Binder design against an IS200/IS605 family transposase

The target is a bacterial IS200/IS605 family transposase.

Target sequence: MKKKFATKGRSVSGLKAHLVLTTKYRCKVFTSDMLNELHDIFADLMEKWDGDLVEFNGEADHIHLLFQYHPDVPLSNLVNNLKSVSSRKLRQQFSEELDKIYSKNVVWNSSYFIASCGGVTINQLKKYIENQDRPAG

Starting binder sequence: QPTAEEVTLDADGDRVTVILGFEDEDGTEDDVVDQYKLFLRNKPATSGYSKAQIEAIGSVFADSGDEEAKALVAEAIEDQ

This is the structural model for those sequences.
Amino acid sequence: MKKKFATKGRSVSGLKAHLVLTTKYRCKVFTSDMLNELHDIFADLMEKWDGDLVEFNGEADHIHLLFQYHPDVPLSNLVNNLKSVSSRKLRQQFSEELDKIYSKNVVWNSSYFIASCGGVTINQLKKYIENQDRPAG
Amino acid sequence: QPTAEEVTLDADGDRVTVILGFEDEDGTEDDVVDQYKLFLRNKPATSGYSKAQIEAIGSVFADSGDEEAKALVAEAIEDQ
């Protein structure tokens, strides 16, 4: 079991996102071994996208990913890659188990949810600019 | 055909962006509301967001009519 560092490492510029993925039909698909494999797959993929997987947890029918990413990354492309690669790799290792549940080569619900933060809004930028020009006297 | 709905919101001067992905015609708003409720129940996830950010995210789902989601938003805000 990997533990997150307790102390802050070097700062990383970027945005933070929380992604929720559910299994197709909310079937209770994932075993502990499958979730461990998913954790490793997603950590590797995030590194390939020059990001960082901050937290991963899951249950039999869904997962949560918390990750840092660069603002230039199109999140929909990243999610499509995460879903496509993980589905393929899980089926390579666990095809017998997955084929008992799904008649097609699917794992994930077609929908996903992301909440992302770490940028500034237009209102915040306007407030900052106004404060910089404020007369001293 | 894959689509994604992206909404950028002001949460008391902080930016938050919500993305709802739909890979095919089988993807529904109910599926995304289900995923949103999972987000709200995950305390490590919601602890990384301010009350204003949670309220802003919740505004995306205001018309869903899902009473459980409304209760979860209130609980997440209270826990902050």

Every structure and every effect described here is computed by a model rather than measured.

We begin by changing the binder's Y to F at position 49, and binding to the target rises, per model. This loop residue gives up its hydrogen bond to the backbone of target A115 but still rests against A115 and C117. The nonpolar ring appears to be enough here, and this variant becomes the running best.

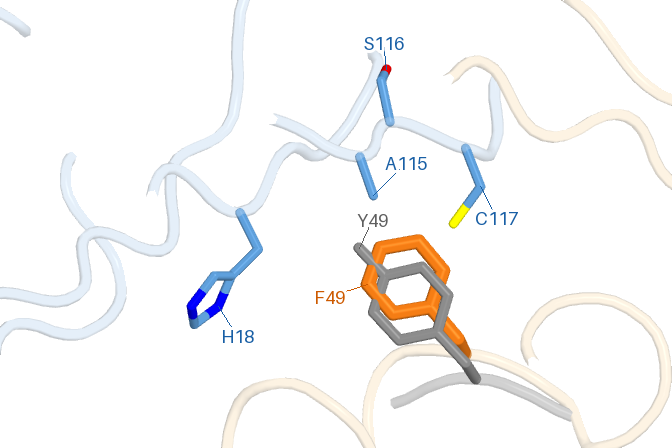
Y to F at position 49 near target A115 and C117, with the old side chain gray, the new one orange and target residues blue. Dashes in these pictures mark polar contacts in a single prediction; the text goes by what most predictions agree on, which may be fewer bonds.

Next come L to F at position 20, D to S at 26, Q to L at 35 and F to D at 61. The predicted effect on binding is strongly unfavorable. In the binder's first helix, leucine cannot make Q35's hydrogen bonds to target T22 and the backbone of S111 through F113. Binder D61 also abandons the contact its aromatic predecessor made with target F113. Either loss could matter.

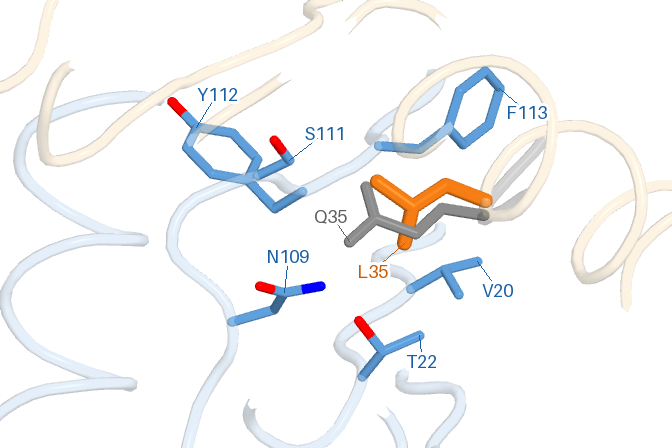
Q to L at position 35, with target T22, S111, Y112 and F113.

The variant with D to E at position 10, D to Q at 14, G to A at 27 and G to Q at 48 is predicted to bind more avidly than the running best. Binder Q48 hydrogen-bonds to target K16 and lies against L66. Binder A27 nestles against target S110 and S111, and Q14 reaches target G118, while E10 only grazes the target. Added contact is a plausible explanation, though no single change can take the credit. All four carry forward.

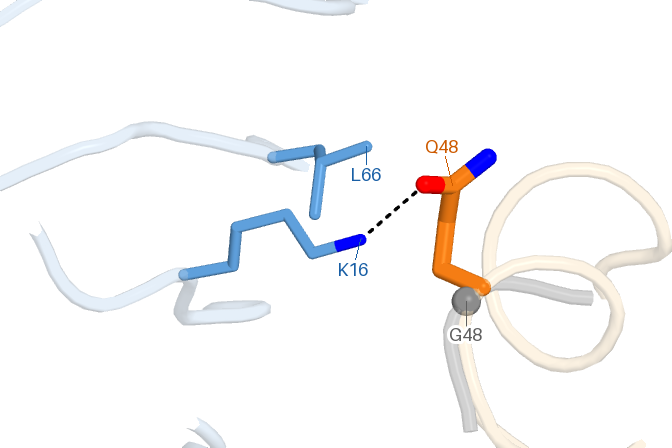
G to Q at position 48, with target K16 and L66.

With G to M at position 21, the binder is predicted to grip the target far worse. This second-strand position keeps its backbone hydrogen bond to target Y112 and adds side-chain contact there, but binder E23 loses its salt bridge to target K83. I infer that the extra bulk disturbs the neighboring contacts.

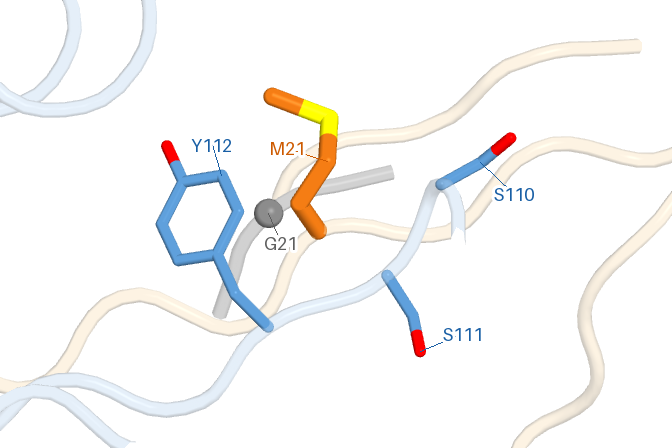
G to M at position 21, with target S110, S111 and Y112.

Engineered into the running best, E to R at position 10, V to T at 16, E to S at 23 and A to Q at 45 greatly loosen modelled binding. The binder shifts on the target. Its loop residue E23 pairs with target K83, touches Y112 and makes a backbone hydrogen bond with S110; serine keeps none of this. A new hydrogen bond from binder Q45 to target H18 evidently does not compensate.

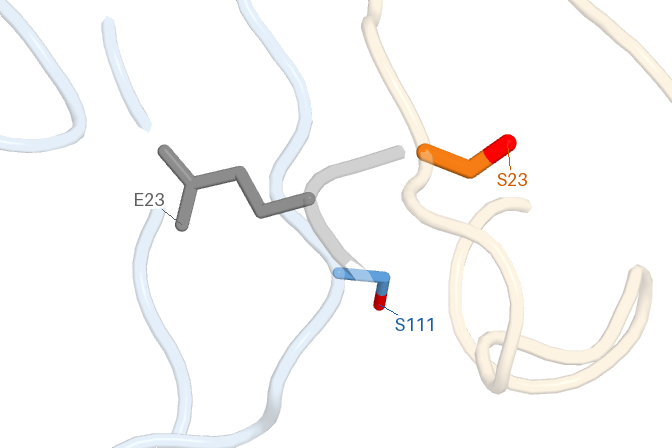
E to S at position 23 near target S111, with the old binder laid onto the new pose.

Predicted binding strength with T to I at position 17, I to F at 19, G to Y at 21 and P to H at 44 is lower than for the running best. Binder F19 trades target L75 for S76, Y112 and I114, and H44 gains a hydrogen bond to target E55. But binder E23 loses its packing against target K83 and its backbone bond to S110. Bulk at 21 may again be unsettling that loop.

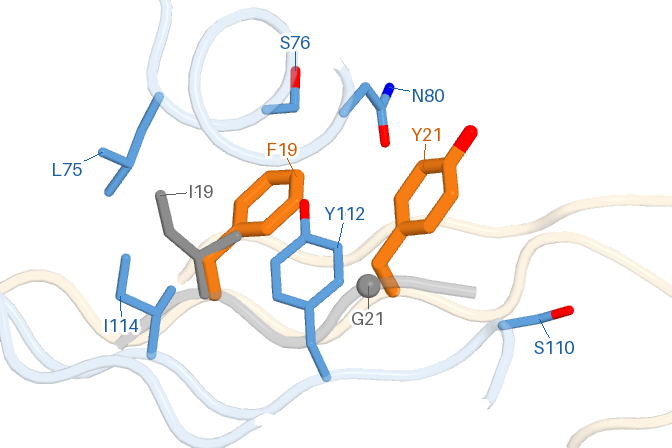
I to F at position 19 and G to Y at 21, with target L75, S76, Y112 and I114.

Now we try I to M at position 19, E to N at 23, A to T at 45 and F to I at 49, and binding drops sharply, per model. Neutral N23 cannot form the salt bridge to target K83. Binder I49 leaves target A115 and C117 for H18, and M19 leaves target L75 for other neighbors. The missing charge is one suspect among several.

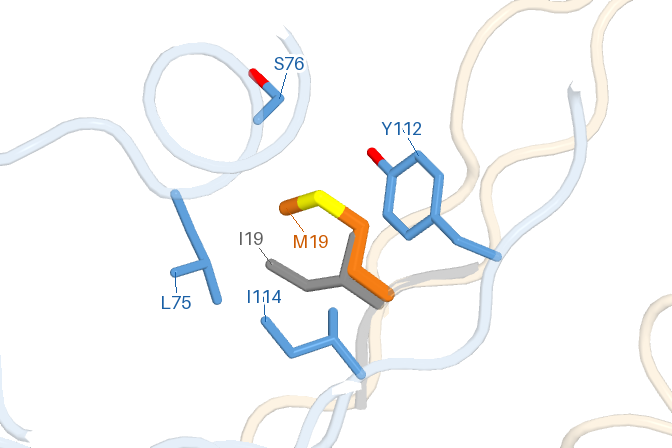
I to M at position 19, with target L75, S76, Y112 and I114.

For Q to H at position 14, Y to L at 36, L to I at 38 and N to S at 42, the computed effect is strongly unfavorable. Binder L36 still meets target F113, and I38 still meets target V20 and H62. The shorter S42, however, loses the hydrogen bond to target N57 and only brushes H64, while binder H14 lets go of target G118. Those lost contacts may explain the decline.

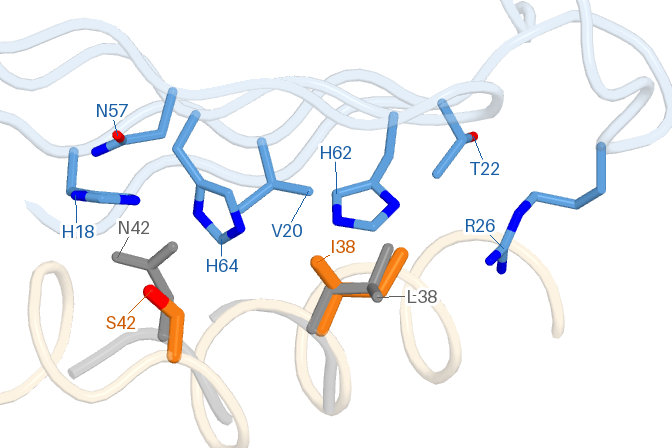
L to I at position 38 and N to S at 42, with target V20, N57, H62 and H64.

The variant with E to W at position 23 is expected to bind far less avidly than the running best. Tryptophan leans on target S110 and Y112, but the K83 salt bridge and the backbone bond to S110 are gone. This change stands alone, and with the serine and asparagine results it suggests that glutamate's charge and reach matter more than size.

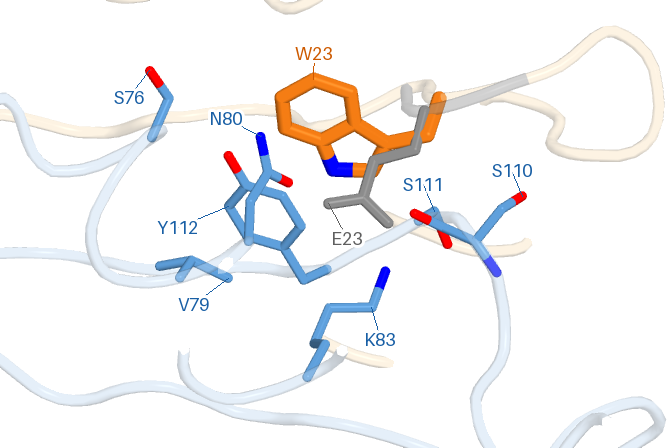
E to W at position 23, with target K83, S110 and Y112.

With A to G at position 45, the modelled grip is about the same. Removing this methyl group from the second helix leaves only a glancing contact with target H18, so it probably contributes little. The running best keeps alanine.

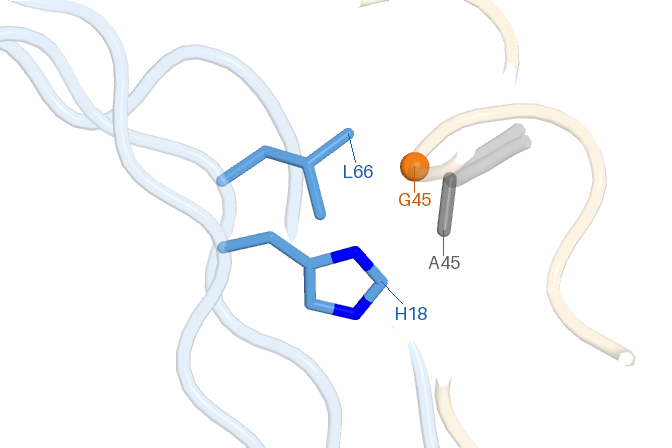
A to G at position 45, with target H18 and L66.

Put into the running best, R to E at position 15 preserves predicted binding. The strand's backbone hydrogen bond moves from target G118 to G119. Any charge can accompany such a bond, which may be why the reversal is tolerated. We do not carry it forward.

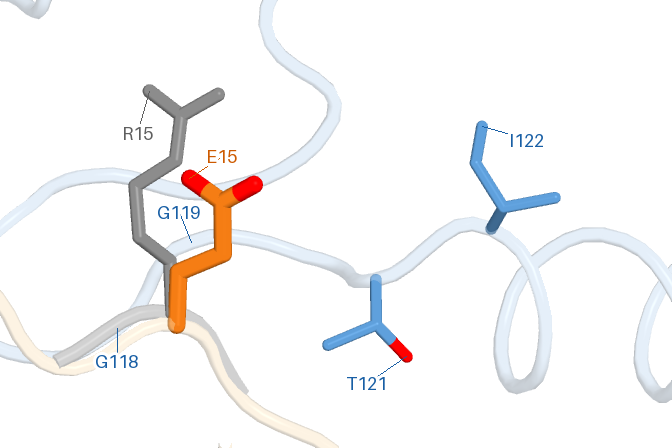
R to E at position 15, with target G118 and G119.

Computed binding strength with E to A at position 10, R to E at 15, L to R at 20 and F to L at 39 seems level with the running best, which stays in place. Binder R20 loses contact with target F113, while L39 keeps target H18 and F113 but drops A115. Binder E15 makes backbone bonds with target G118 and G119. Either the lost packing is dispensable or gains offset it.

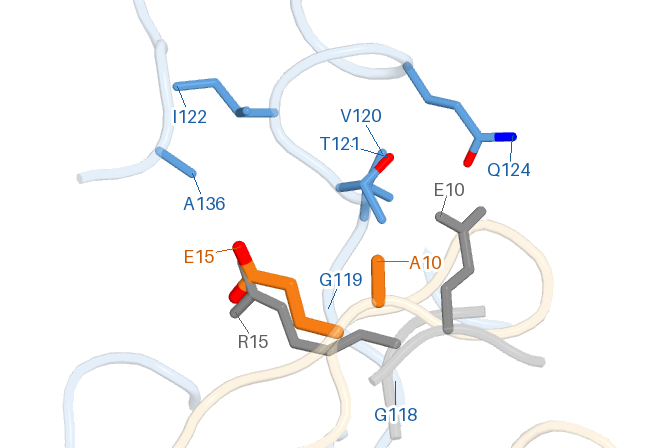
R to E at position 15 and E to A at 10, with target G118, G119, T121 and Q124.

We try Q to V at position 53, and binding falls steeply, per model. The glutamine, in the third helix, only skims target C117, whereas valine presses against target H18 and A115. The binder shifts, losing G21's backbone bond to target Y112 and E23's packing against target K83. The new nonpolar contact seems to come at the expense of the overall fit.

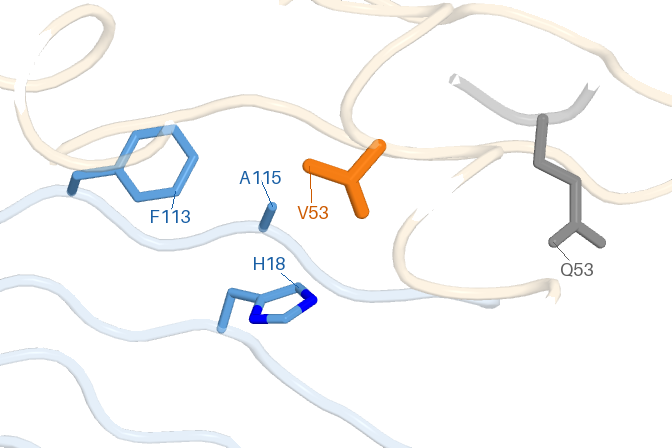
Q to V at position 53, with target H18, F113 and A115 and the old binder laid onto the new pose.

For A to I at position 4, P to T at 44, V to L at 73 and Q to R at 80, the predicted effect is neutral. Binder I4 settles against target S76, and T44 touches target E55 as proline does. Positions 73 and 80 stay clear of the target, so little moves at the interface. None is kept.

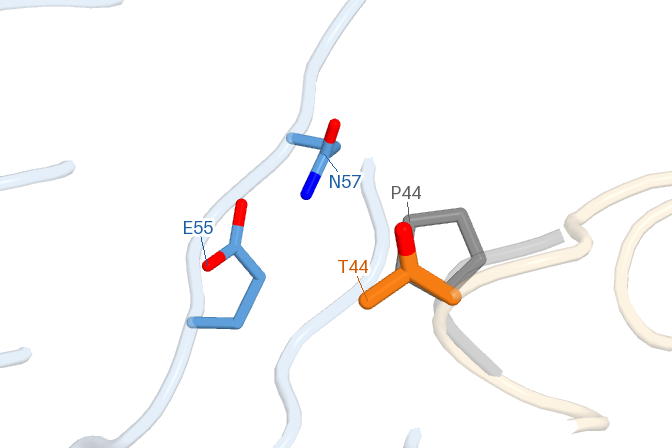
P to T at position 44, with target E55 and N57.

The variant with D to E at position 34 is predicted to bind about as well as the running best. The longer acid, in the first helix, loses the salt bridge to target R26, suggesting that this charge pair adds little. Aspartate stays.

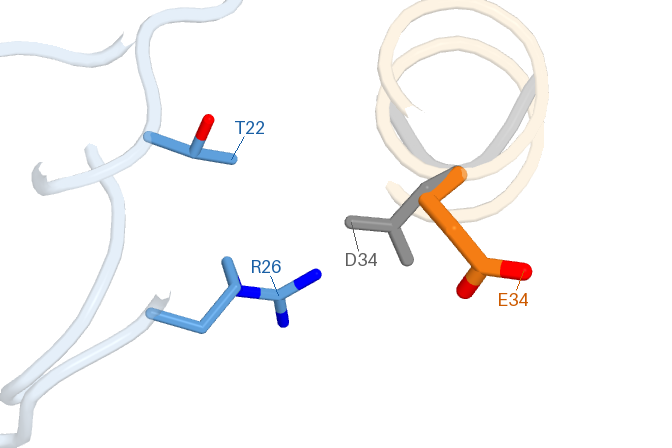
D to E at position 34, with target T22 and R26.

With I to T at position 19, Q to I at 35, F to L at 39 and N to T at 42, the predicted grip is far worse. The model finds no reliable placement for the binder, so we cannot read new contacts. Isoleucine cannot supply Q35's side-chain hydrogen bonds, and threonine offers less nonpolar surface than I19 presents to target L75, but the cause remains uncertain.

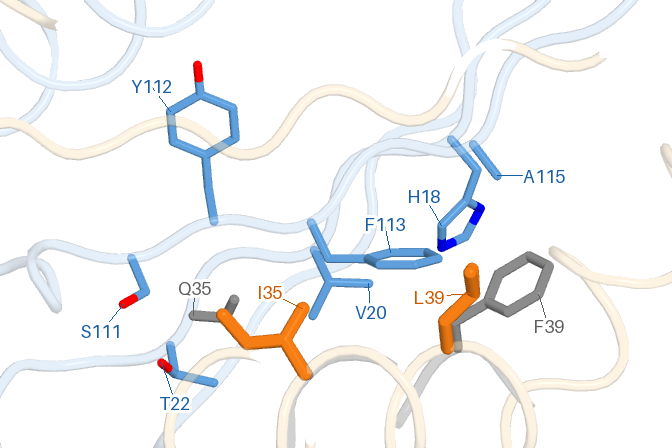
Q to I at position 35 and F to L at 39 near target T22 and F113, with the variant laid onto the earlier design's pose.

The best design overall carries Y to F at position 49, D to E at 10, D to Q at 14, G to A at 27 and G to Q at 48. It is predicted to bind far better than the start, with a confidently modelled interface.

Final binder sequence: QPTAEEVTLEADGQRVTVILGFEDEDATEDDVVDQYKLFLRNKPATSQFSKAQIEAIGSVFADSGDEEAKALVAEAIEDQ

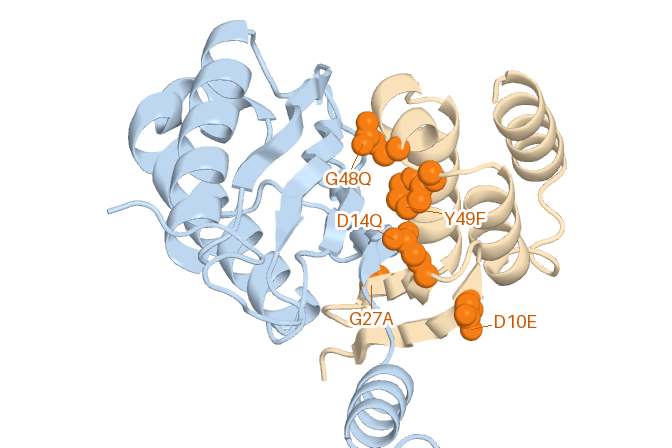
The final complex, with the target pale blue, the binder pale orange and side chains that differ from the start as orange spheres.

So what does this target want? The predictions favor a binder strand, positions 15 to 21, that pairs backbone to backbone with target Y112 through G118, with glycine at 21 and glutamate at 23 to meet target K83. They favor nonpolar side chains around target F113 and A115, as binder V18, Y36, F39 and F61 provide, and phenylalanine over tyrosine at 49. On evidence from grouped changes, they also favor hydrogen-bonding amides at 35, 42 and 48, alanine at 27 and glutamine at 14. Charge at 15, the salt bridge at 34 and the methyl at 45 look negotiable. The changes to avoid, according to the model, are bulk at 21, loss of the acid at 23 and valine at 53, even when they bring new contacts.